# Designing a minibinder against a UspA family protein

The target is a bacterial nucleotide-binding universal stress protein of the UspA family.

Target sequence: MLKILIAVDGSELSLDGVHHALALVRQGLKASIVLANVQEPATLYELVTTRDPDLIAAASLEAGDHLMASARALLDAAGVAYETDVGVGDVAHTLVDMIERSGSDMIVIGAKGQGAISSALLGSVSQEVAHASPVPVTIVKHADPRDASDGDMAEDVPD

Starting binder: SSYYEEATRRLFLDLLEGIEDFRVEMDGPDVAVVLARDPETARRVLLRLEAALLLGDSPEARRLRRLYERRGGRAVFHVKTRN

Predicted starting complex, target first:
């Protein structure tokens, strides 16, 4: 049985990794899941020290909790065995530590995460993990809705 | 198994005083794995440890911060939910 670590960062795009893993399981892959989240101290510092903690803390914590709960609900509905792991630290290094500690055989991570620059092909975390991971890395890209819209082969004219 | 491992485990138990339905296991001398019964307990544990790390002024909080600094930004605790 393969053990797959899936990084969830509180963004909607991180659920693409969960969906990808579940598609593999539907195709017959026998797997268990480590659902992983890493919170950086700089992000937490903003939440705890801002002048308006009710506004920022509520919005940020609620969104993160909601997406983690959504990921858990998807795995529960599929009947896939999983555990959760939440750590506080540098994202890429902590993910690598989690891979090693859990004995995961591979990691699934989104191409871009929360706050990613839209012009970059890969976010900084996915690049760092791809470099440092001791196991295969699957980088999941979000399908561009524009490619599926009109059936146009190319769009040369700006709108 | 080591003196430092036991001292670190004790640190986390002290930091989590008043919270129920969890266990602390050590992964080596410097990393605590907190096994919470359910997601609500896991959230309470996580918030307590985050507050201690970032804002705490107790002797225990300062020890946690020193441990984190020694690890060079790698996590010194993980909060897991049993399944």
């Amino acid at each position: 049985m393969l053990k797959i670590l899936i990084a969830v960062d509180g963004s909607e795009l991180s659920l693409d990794g969960v969906h990808h893993a579940l598609a593999l399981v539907r195709q017959g892959l026998k797997a268990s899941i480590v659902l992983a989240n890493v919170q950086e101290p700089a992000t937490l510092y903003e939440l705890v020290t801002t002048r308006d903690p009710d506004l920022i803390a509520a919005a940020s914590l609620e969104a993160g909790d909601h997406l983690m709960a959504s990921a858990r609900a998807l795995l529960d509905a599929a009947g896939v065995a999983y555990e959760t792991d939440v750590g506080v630290g540098d994202v890429a290094h902590t993910l690598v530590d989690m891979i090693e500690r859990s004995g995961s055989d591979m990691i699934v991570i989104g191409a871009k995460g929360q706050g990613a620059i839209s012009s970059a092909l890969l976010g900084s975390v996915s690049q760092e993990v791809a470099h440092a991971s001791p196991v295969p890395v699957t980088i999941v890209k979000h399908a561009d809705p524009r490619d599926a819209s009109d059936g146009d082969m190319a769009e040369d004219v700006p709108d | 198994s080591s003196y430092y491992e036991e001292a670190t485990r004790r640190l986390f138990l002290d930091l989590l005083e008043g919270i129920e339905d969890f266990r602390v296991e050590m992964d080596g001398p410097d990393v605590a794995v907190v096994l919470a019964r359910d997601p609500e307990t896991a959230r309470r544990v996580l918030l307590r440890l985050e507050a201690a790390l970032l804002l705490g002024d107790s002797p225990e909080a300062r020890r946690l911060r020193r441990l984190y600094e020694r690890r060079g930004g790698r996590a010194v605790f993980h909060v897991k939910t049993r399944n």

All structures and binding outcomes here come from computation, and none is measured.

## 1. R43A + F77L + H78S

The first variant is R43A + F77L + H78S, and it is predicted to bind far more loosely than the baseline, our starting design. In the baseline, the binder's helix 2 residue Arg43 forms a salt bridge with target Asp65. On binder strand 3, Phe77 rests on target Val88, while His78 hydrogen-bonds to target Asp85 and Arg101 and touches Met98. All three side chains shrink, but the variant has no reliable modelled placement, so we cannot say which loss matters.

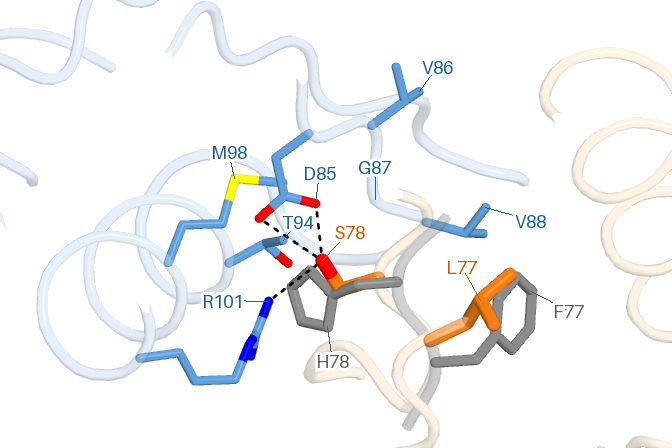
H78S and F77L near target Asp85, Val88 and Arg101, with old side chains gray, new ones orange and target residues blue. These views use one predicted model apiece and draw its polar contacts as dashes; the discussion ignores those that don't recur across predictions.

## 2. P39F + L55Q + A75V

Relative to the baseline, P39F + L55Q + A75V is expected to strongly disfavor complex formation. In binder helix 2, Pro39 only grazes target Arg72 and Leu55 has no lasting contact. The binder's loop residue Ala75 sits against target Thr94, where a branched valine might be crowded. The new complex is too uncertain to check this.

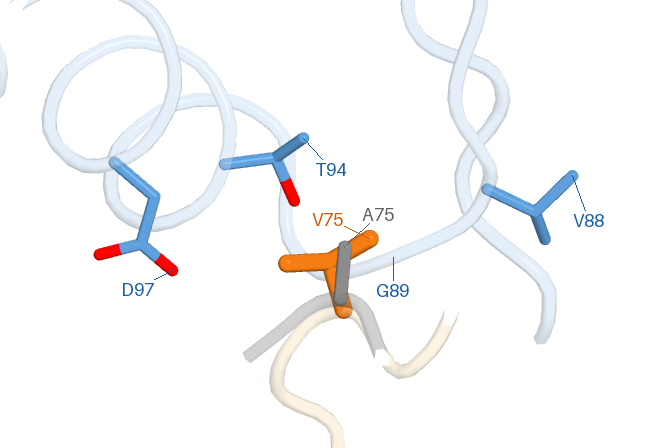
A75V near target Val88, Gly89, Thr94 and Asp97.

## 3. V45I + K80R

With V45I + K80R installed, the binder is predicted to be inferior. Binder position 45, in helix 2, has no persistent target contact with either residue. On strand 3, arginine keeps Lys80's salt bridge to target Glu83 and adds one to Asp85, but loses packing on Thr84. An added charge pair does not guarantee a better design.

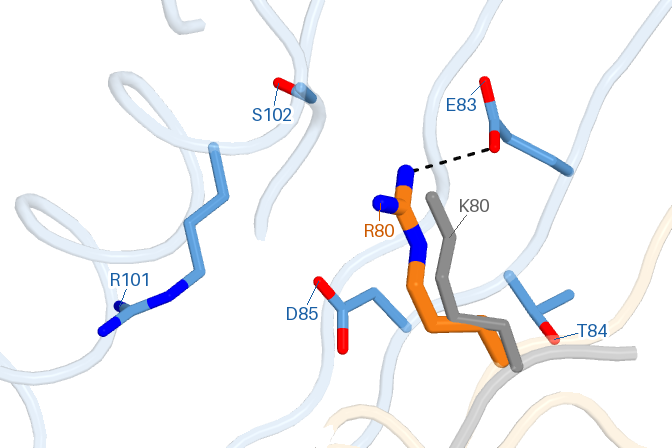
K80R near target Glu83, Thr84 and Asp85.

## 4. D27W + L46Q + F77H

Under D27W + L46Q + F77H, the interface is predicted to become much weaker. Tryptophan cannot reproduce the salt bridge from Asp27, on binder strand 1, to target Arg101. The binder's Leu46 (helix 2) and Phe77 cover target Val86 and Val88, and polar replacements probably suit those greasy side chains poorly. No dependable structure emerges to separate the effects.

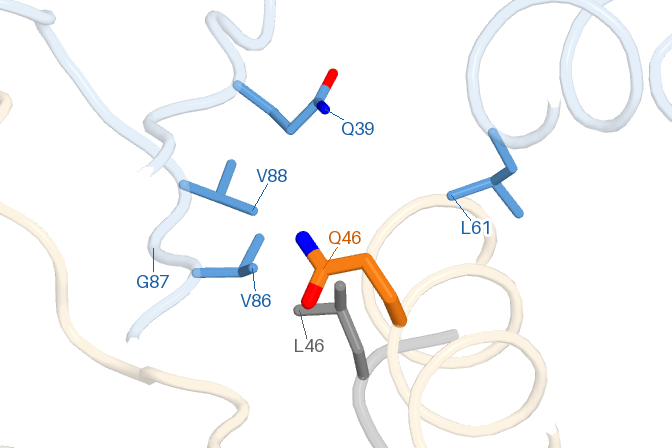
L46Q near target Leu61, Val86 and Val88.

## 5. L54V + L55F

L54V + L55F likely makes the binder tighter than the baseline in this prediction. In binder helix 2, the shorter Val54 keeps target Pro41 but gives up Leu44. Phe55 reaches target Leu47, Pro53 and Ala57, where leucine had no stable contact. Covering this nonpolar patch plausibly explains the gain, though neither change is tested alone. This variant becomes the baseline.

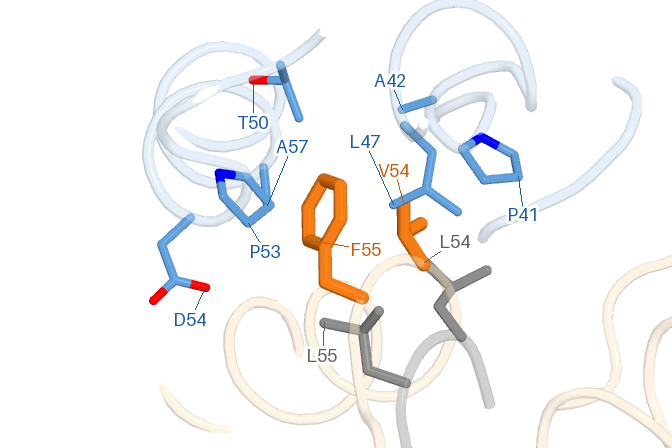
L55F and L54V near target Pro41, Leu47, Pro53 and Ala57.

## 6. L47E + R74D

Here is how L47E + R74D fares: its predicted binding is worse. In binder helix 2, Leu47 lies on target Ala57 and Leu61, whereas glutamate keeps only Leu61 and brings charge to a hydrophobic surface. The binder's loop residue Arg74 packs on target His93 and pairs with Asp97. Aspartate hydrogen-bonds to His93 instead, and binder Arg71 also loses its bridge to Asp97. Either change could be responsible.

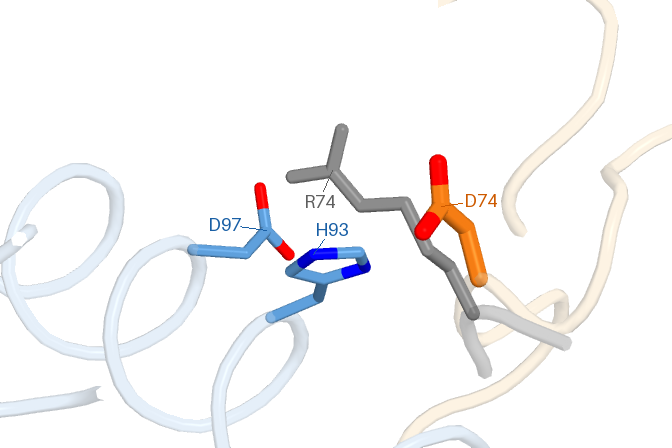
R74D near target His93 and Asp97.

## 7. R74G

Next comes R74G, and the resulting binder is computed to be far looser than the baseline. Glycine loses the salt bridge to target Asp97 and scarcely reaches His93. This lone change shows that the arginine matters. Since the aspartate variant also lacks the bridge yet suffers less, reduced contact with His93 or a floppier loop may contribute.

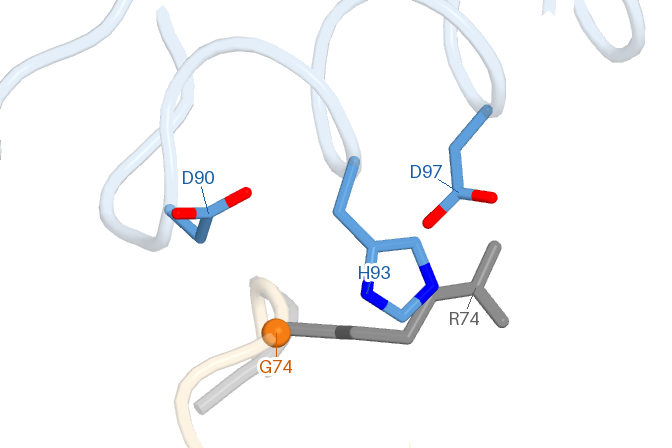
R74G near target Asp90, His93 and Asp97.

## 8. H78F

Relative to the baseline, H78F seems to favor complex formation in the modelled structure. Phenylalanine gives up the hydrogen bonds to target Asp85 and Arg101, but still packs against both and Met98, and adds Gly87 and Thr94. The site apparently values a larger nonpolar ring above those bonds. Elsewhere, binder Glu50 gains a hydrogen bond to target Ser60, while binder Leu46 and Val54 slip off target Leu61 and Pro41, respectively. H78F joins the baseline.

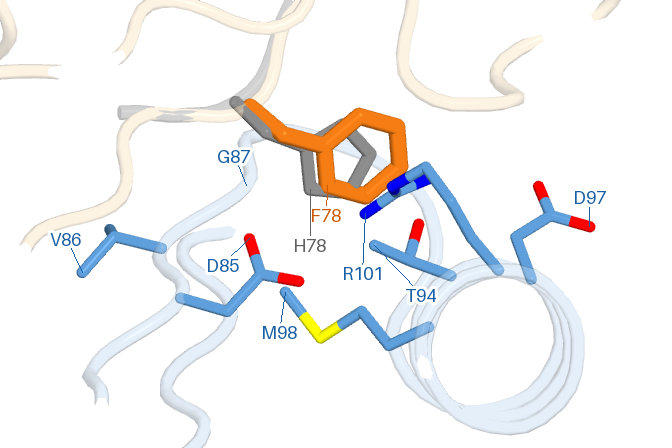
H78F near target Asp85, Gly87, Thr94, Met98 and Arg101.

## 9. V33T + F77Y

With V33T + F77Y installed, we get a poorer predicted binder. On binder strand 2, Thr33 hydrogen-bonds to target Arg101 where valine packed against it, and Tyr77 still rests on target Val88. Both changes add a hydroxyl, which can be costly to bury. Contacts also shift along binder helix 2, leaving no clear cause.

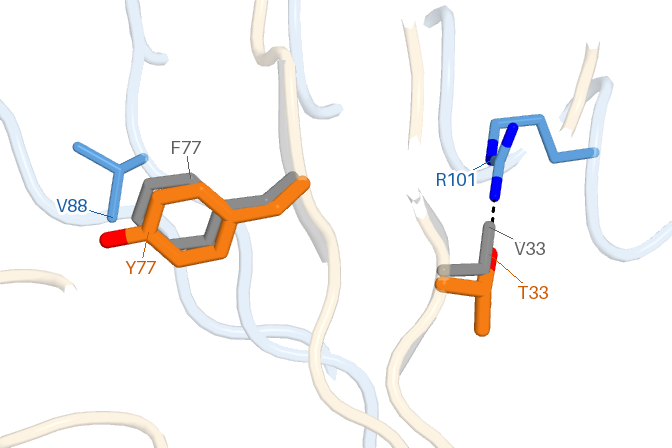
F77Y and V33T near target Val88 and Arg101.

## 10. L46R + F78M

Under L46R + F78M, the computed interface becomes far weaker. Arginine puts a charge where binder Leu46 covered target Val86. Methionine replaces the ring lying against target Thr94, Met98 and Arg101 with a flexible chain. Both could hurt, but the variant cannot be placed on the target with confidence.

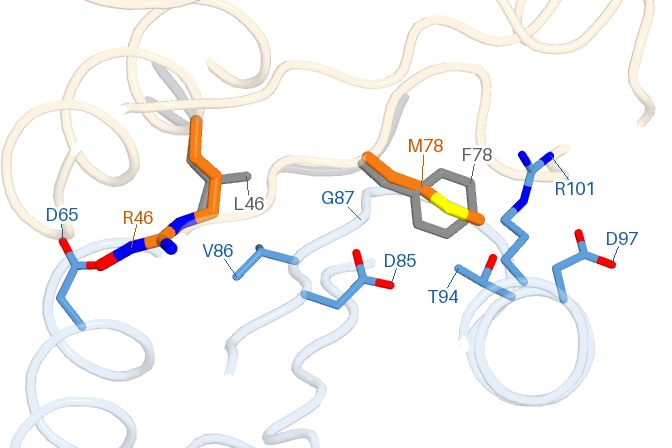
F78M and L46R near target Asp65, Val86, Thr94 and Arg101.

## 11. E50K

By prediction, E50K likely makes the binder neither tighter nor looser. Like glutamate, lysine at this helix 2 position hydrogen-bonds to target Ser60 and packs on Val88, and it adds a hydrogen bond to Gln39. Reversing the charge does so little that its sign is probably unimportant here. The baseline keeps Glu50.

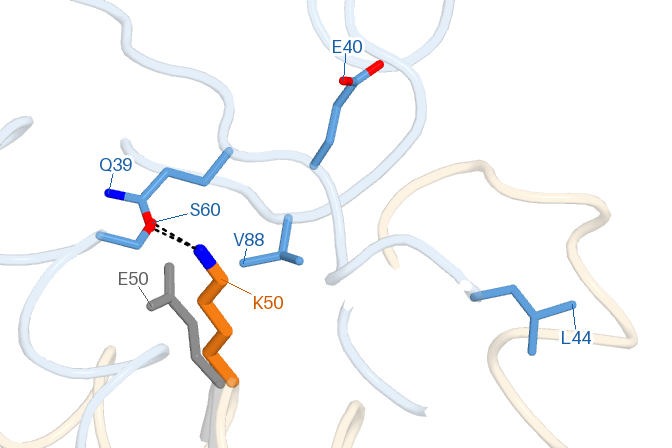
E50K near target Gln39, Ser60 and Val88.

## 12. P39M + V54I

As for P39M + V54I, it is expected to bind about as well as the baseline. Binder Met39 lies against target Arg72, as proline now does. Binder Ile54 keeps valine's current contact with target Leu44 and adds Tyr45. Losses elsewhere, at target Ala57 and Ser60, may offset this. Neither change is kept.

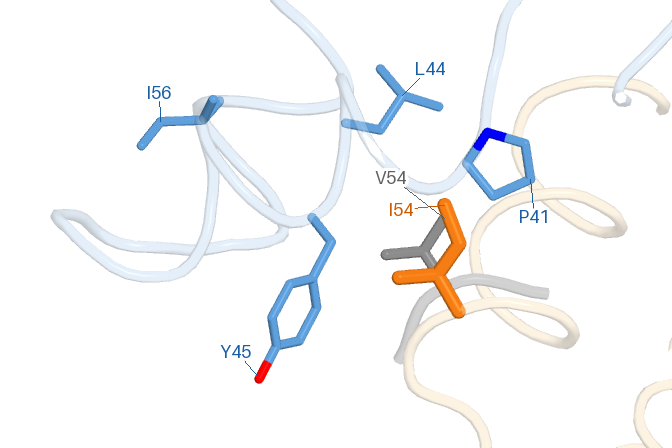
V54I near target Pro41, Leu44 and Tyr45.

## 13. L46V + L47F + E50Y

Now L46V + L47F + E50Y is evaluated, and the result is a tighter predicted binder. Along binder helix 2, Val46 retains target Val86, and Phe47 trades target Ala57 for Ala58 and Leu61. Tyr50 loses the bond to target Ser60 but spreads over Gln39, Pro41, Ala57, Leu61 and Val88, hydrogen-bonding to the backbone of Glu40 and Ala42. A ring with a polar tip seems well suited to this mixed site, although the credit belongs to the set. All three changes enter the baseline.

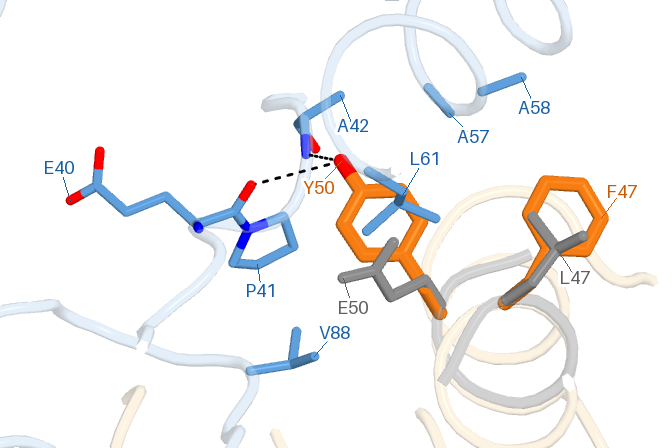
E50Y and L47F near target Glu40, Pro41, Ala42, Ala58, Leu61 and Val88.

## 14. V31A + V76A + N83Y

Relative to the baseline, V31A + V76A + N83Y is predicted to sharply disfavor complex formation. On binder strand 2, Val31 packs on target Arg101, which alanine hardly reaches. Binder loop position 76 makes no regular target contact either way. At the binder's end, Tyr83 still touches target Tyr82 and adds Arg72, but loses the backbone hydrogen bond to Tyr82. Trimming the valines might also loosen the binder's own fold.

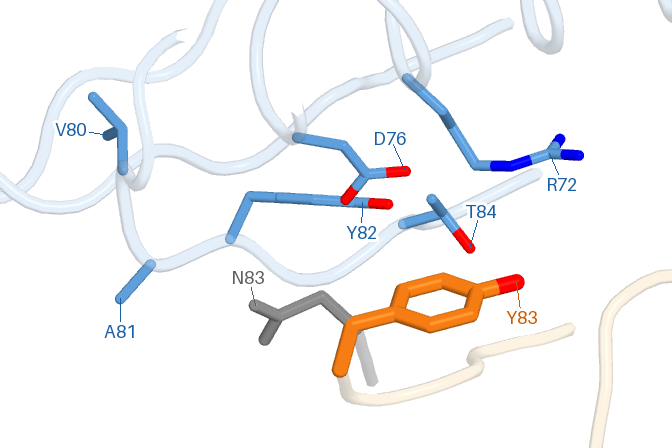
N83Y near target Arg72, Tyr82 and Thr84.

## 15. D27N + R43Q + Y68H

With D27N + R43Q + Y68H installed, the binder is expected to prove inferior. Neutral Asn27 loses the salt bridge to target Arg101. Binder Gln43 packs on target Asp65, as arginine does in this baseline. In binder helix 3, Tyr68 covers target Pro41 and Gly89, which the smaller histidine only brushes. Positions 27 and 68 are thus the likelier causes.

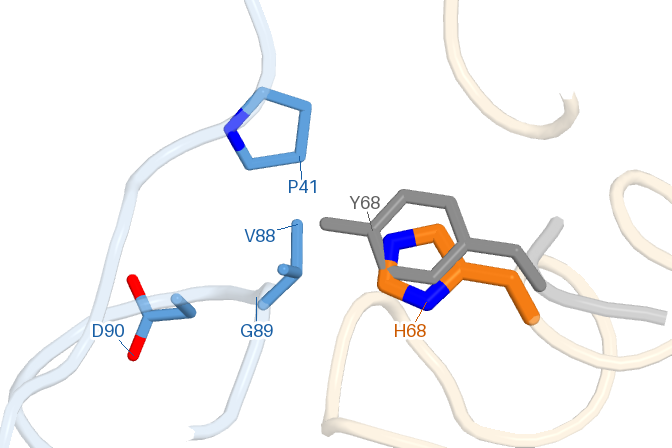
Y68H near target Pro41, Val88 and Gly89.

## 16. D27E + L53I + F78L

Under D27E + L53I + F78L, the predicted interface weakens greatly, and no trustworthy arrangement of the complex is found. Glutamate keeps Asp27's charge but lengthens the side chain facing target Arg101. Leu53, in binder helix 2, only skims target Pro41 and Val88. Leucine at binder position 78 stays hydrophobic but lacks the ring. Every variant without a ring there fares badly, though always alongside other changes.

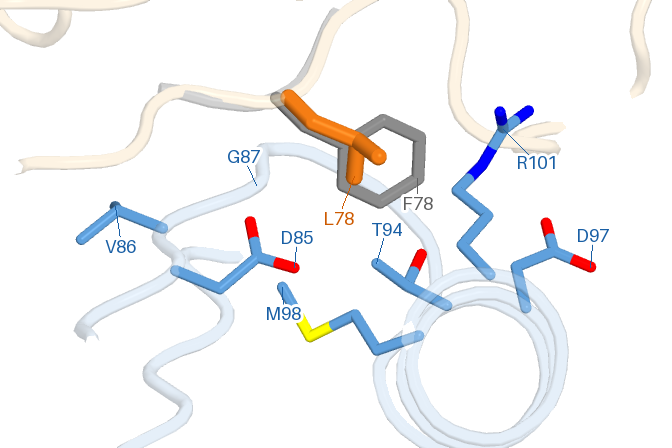
F78L near target Asp85, Thr94, Met98 and Arg101, with the variant laid onto the earlier design's pose.

## 17. Y68F + A75P

Y68F + A75P likely makes the binder looser, going by the prediction. Binder Phe68 still covers target Pro41 and Gly89, and binder Pro75 still meets target Thr94. However, binder Phe78 loses its packing on Thr94, and binder Asp27 its packing on target Arg101. Proline may distort the loop leading into strand 3, but the missing hydroxyl could also matter.

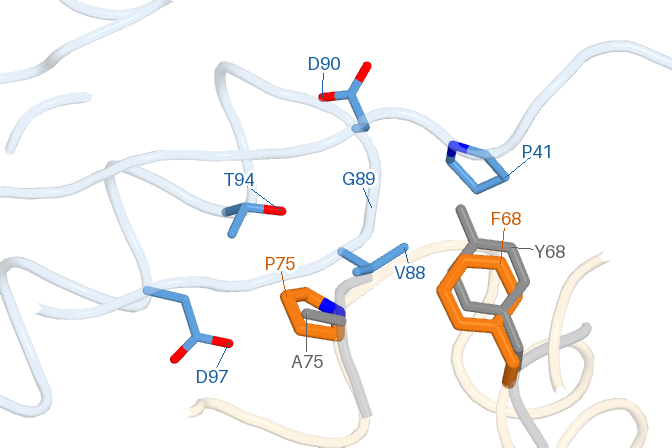
Y68F and A75P near target Pro41, Gly89 and Thr94.

## The final design

The best design is variant 13, carrying L46V + L47F + E50Y + L54V + L55F + H78F. It is predicted to bind far better than the starting design, with a confidently modelled interface.

Final binder: SSYYEEATRRLFLDLLEGIEDFRVEMDGPDVAVVLARDPETARRVVFRLYAALVFGDSPEARRLRRLYERRGGRAVFFVKTRN

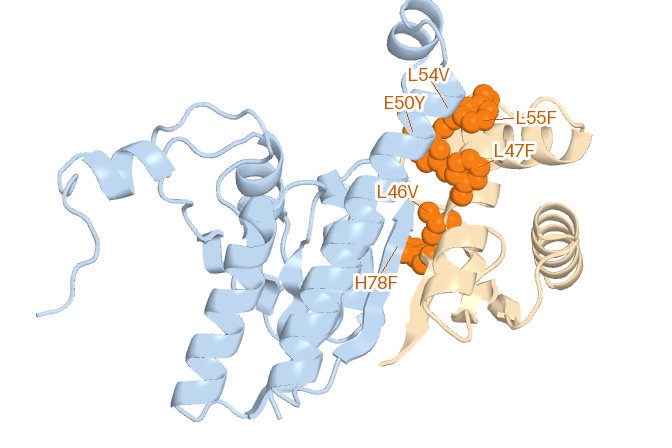
The whole final complex, with the target pale blue, the binder pale orange and side chains that differ from the start as orange spheres.

## What this target wants

The predictions favor a binder whose strand 3 pairs with the target's edge, through backbone hydrogen bonds from binder Val79 and Thr81 to target Val86 and Thr84. On that strand, they favor Phe77 over target Val88, Lys80 beside target Glu83, and especially Phe78 against target Thr94, Met98 and Arg101.

On binder helix 2, they favor an aliphatic residue at 46 over target Val86 and aromatic residues at 47, 50 and 55, covering the surface around target Pro41, Ala57 and Leu61. Tyr50 also bonds to the target's backbone, and Tyr68 from helix 3 covers target Pro41 and Gly89. The favored charge pairs are binder Arg74 with target Asp97 and binder Asp27 with target Arg101.

The clearest thing to avoid is stripping away the Arg74 side chain. Evidence from combined changes also argues against polar or charged residues at binder positions 46 and 47, losing the ring at 78, and replacing Asp27, Tyr68, Ala75 or Phe77.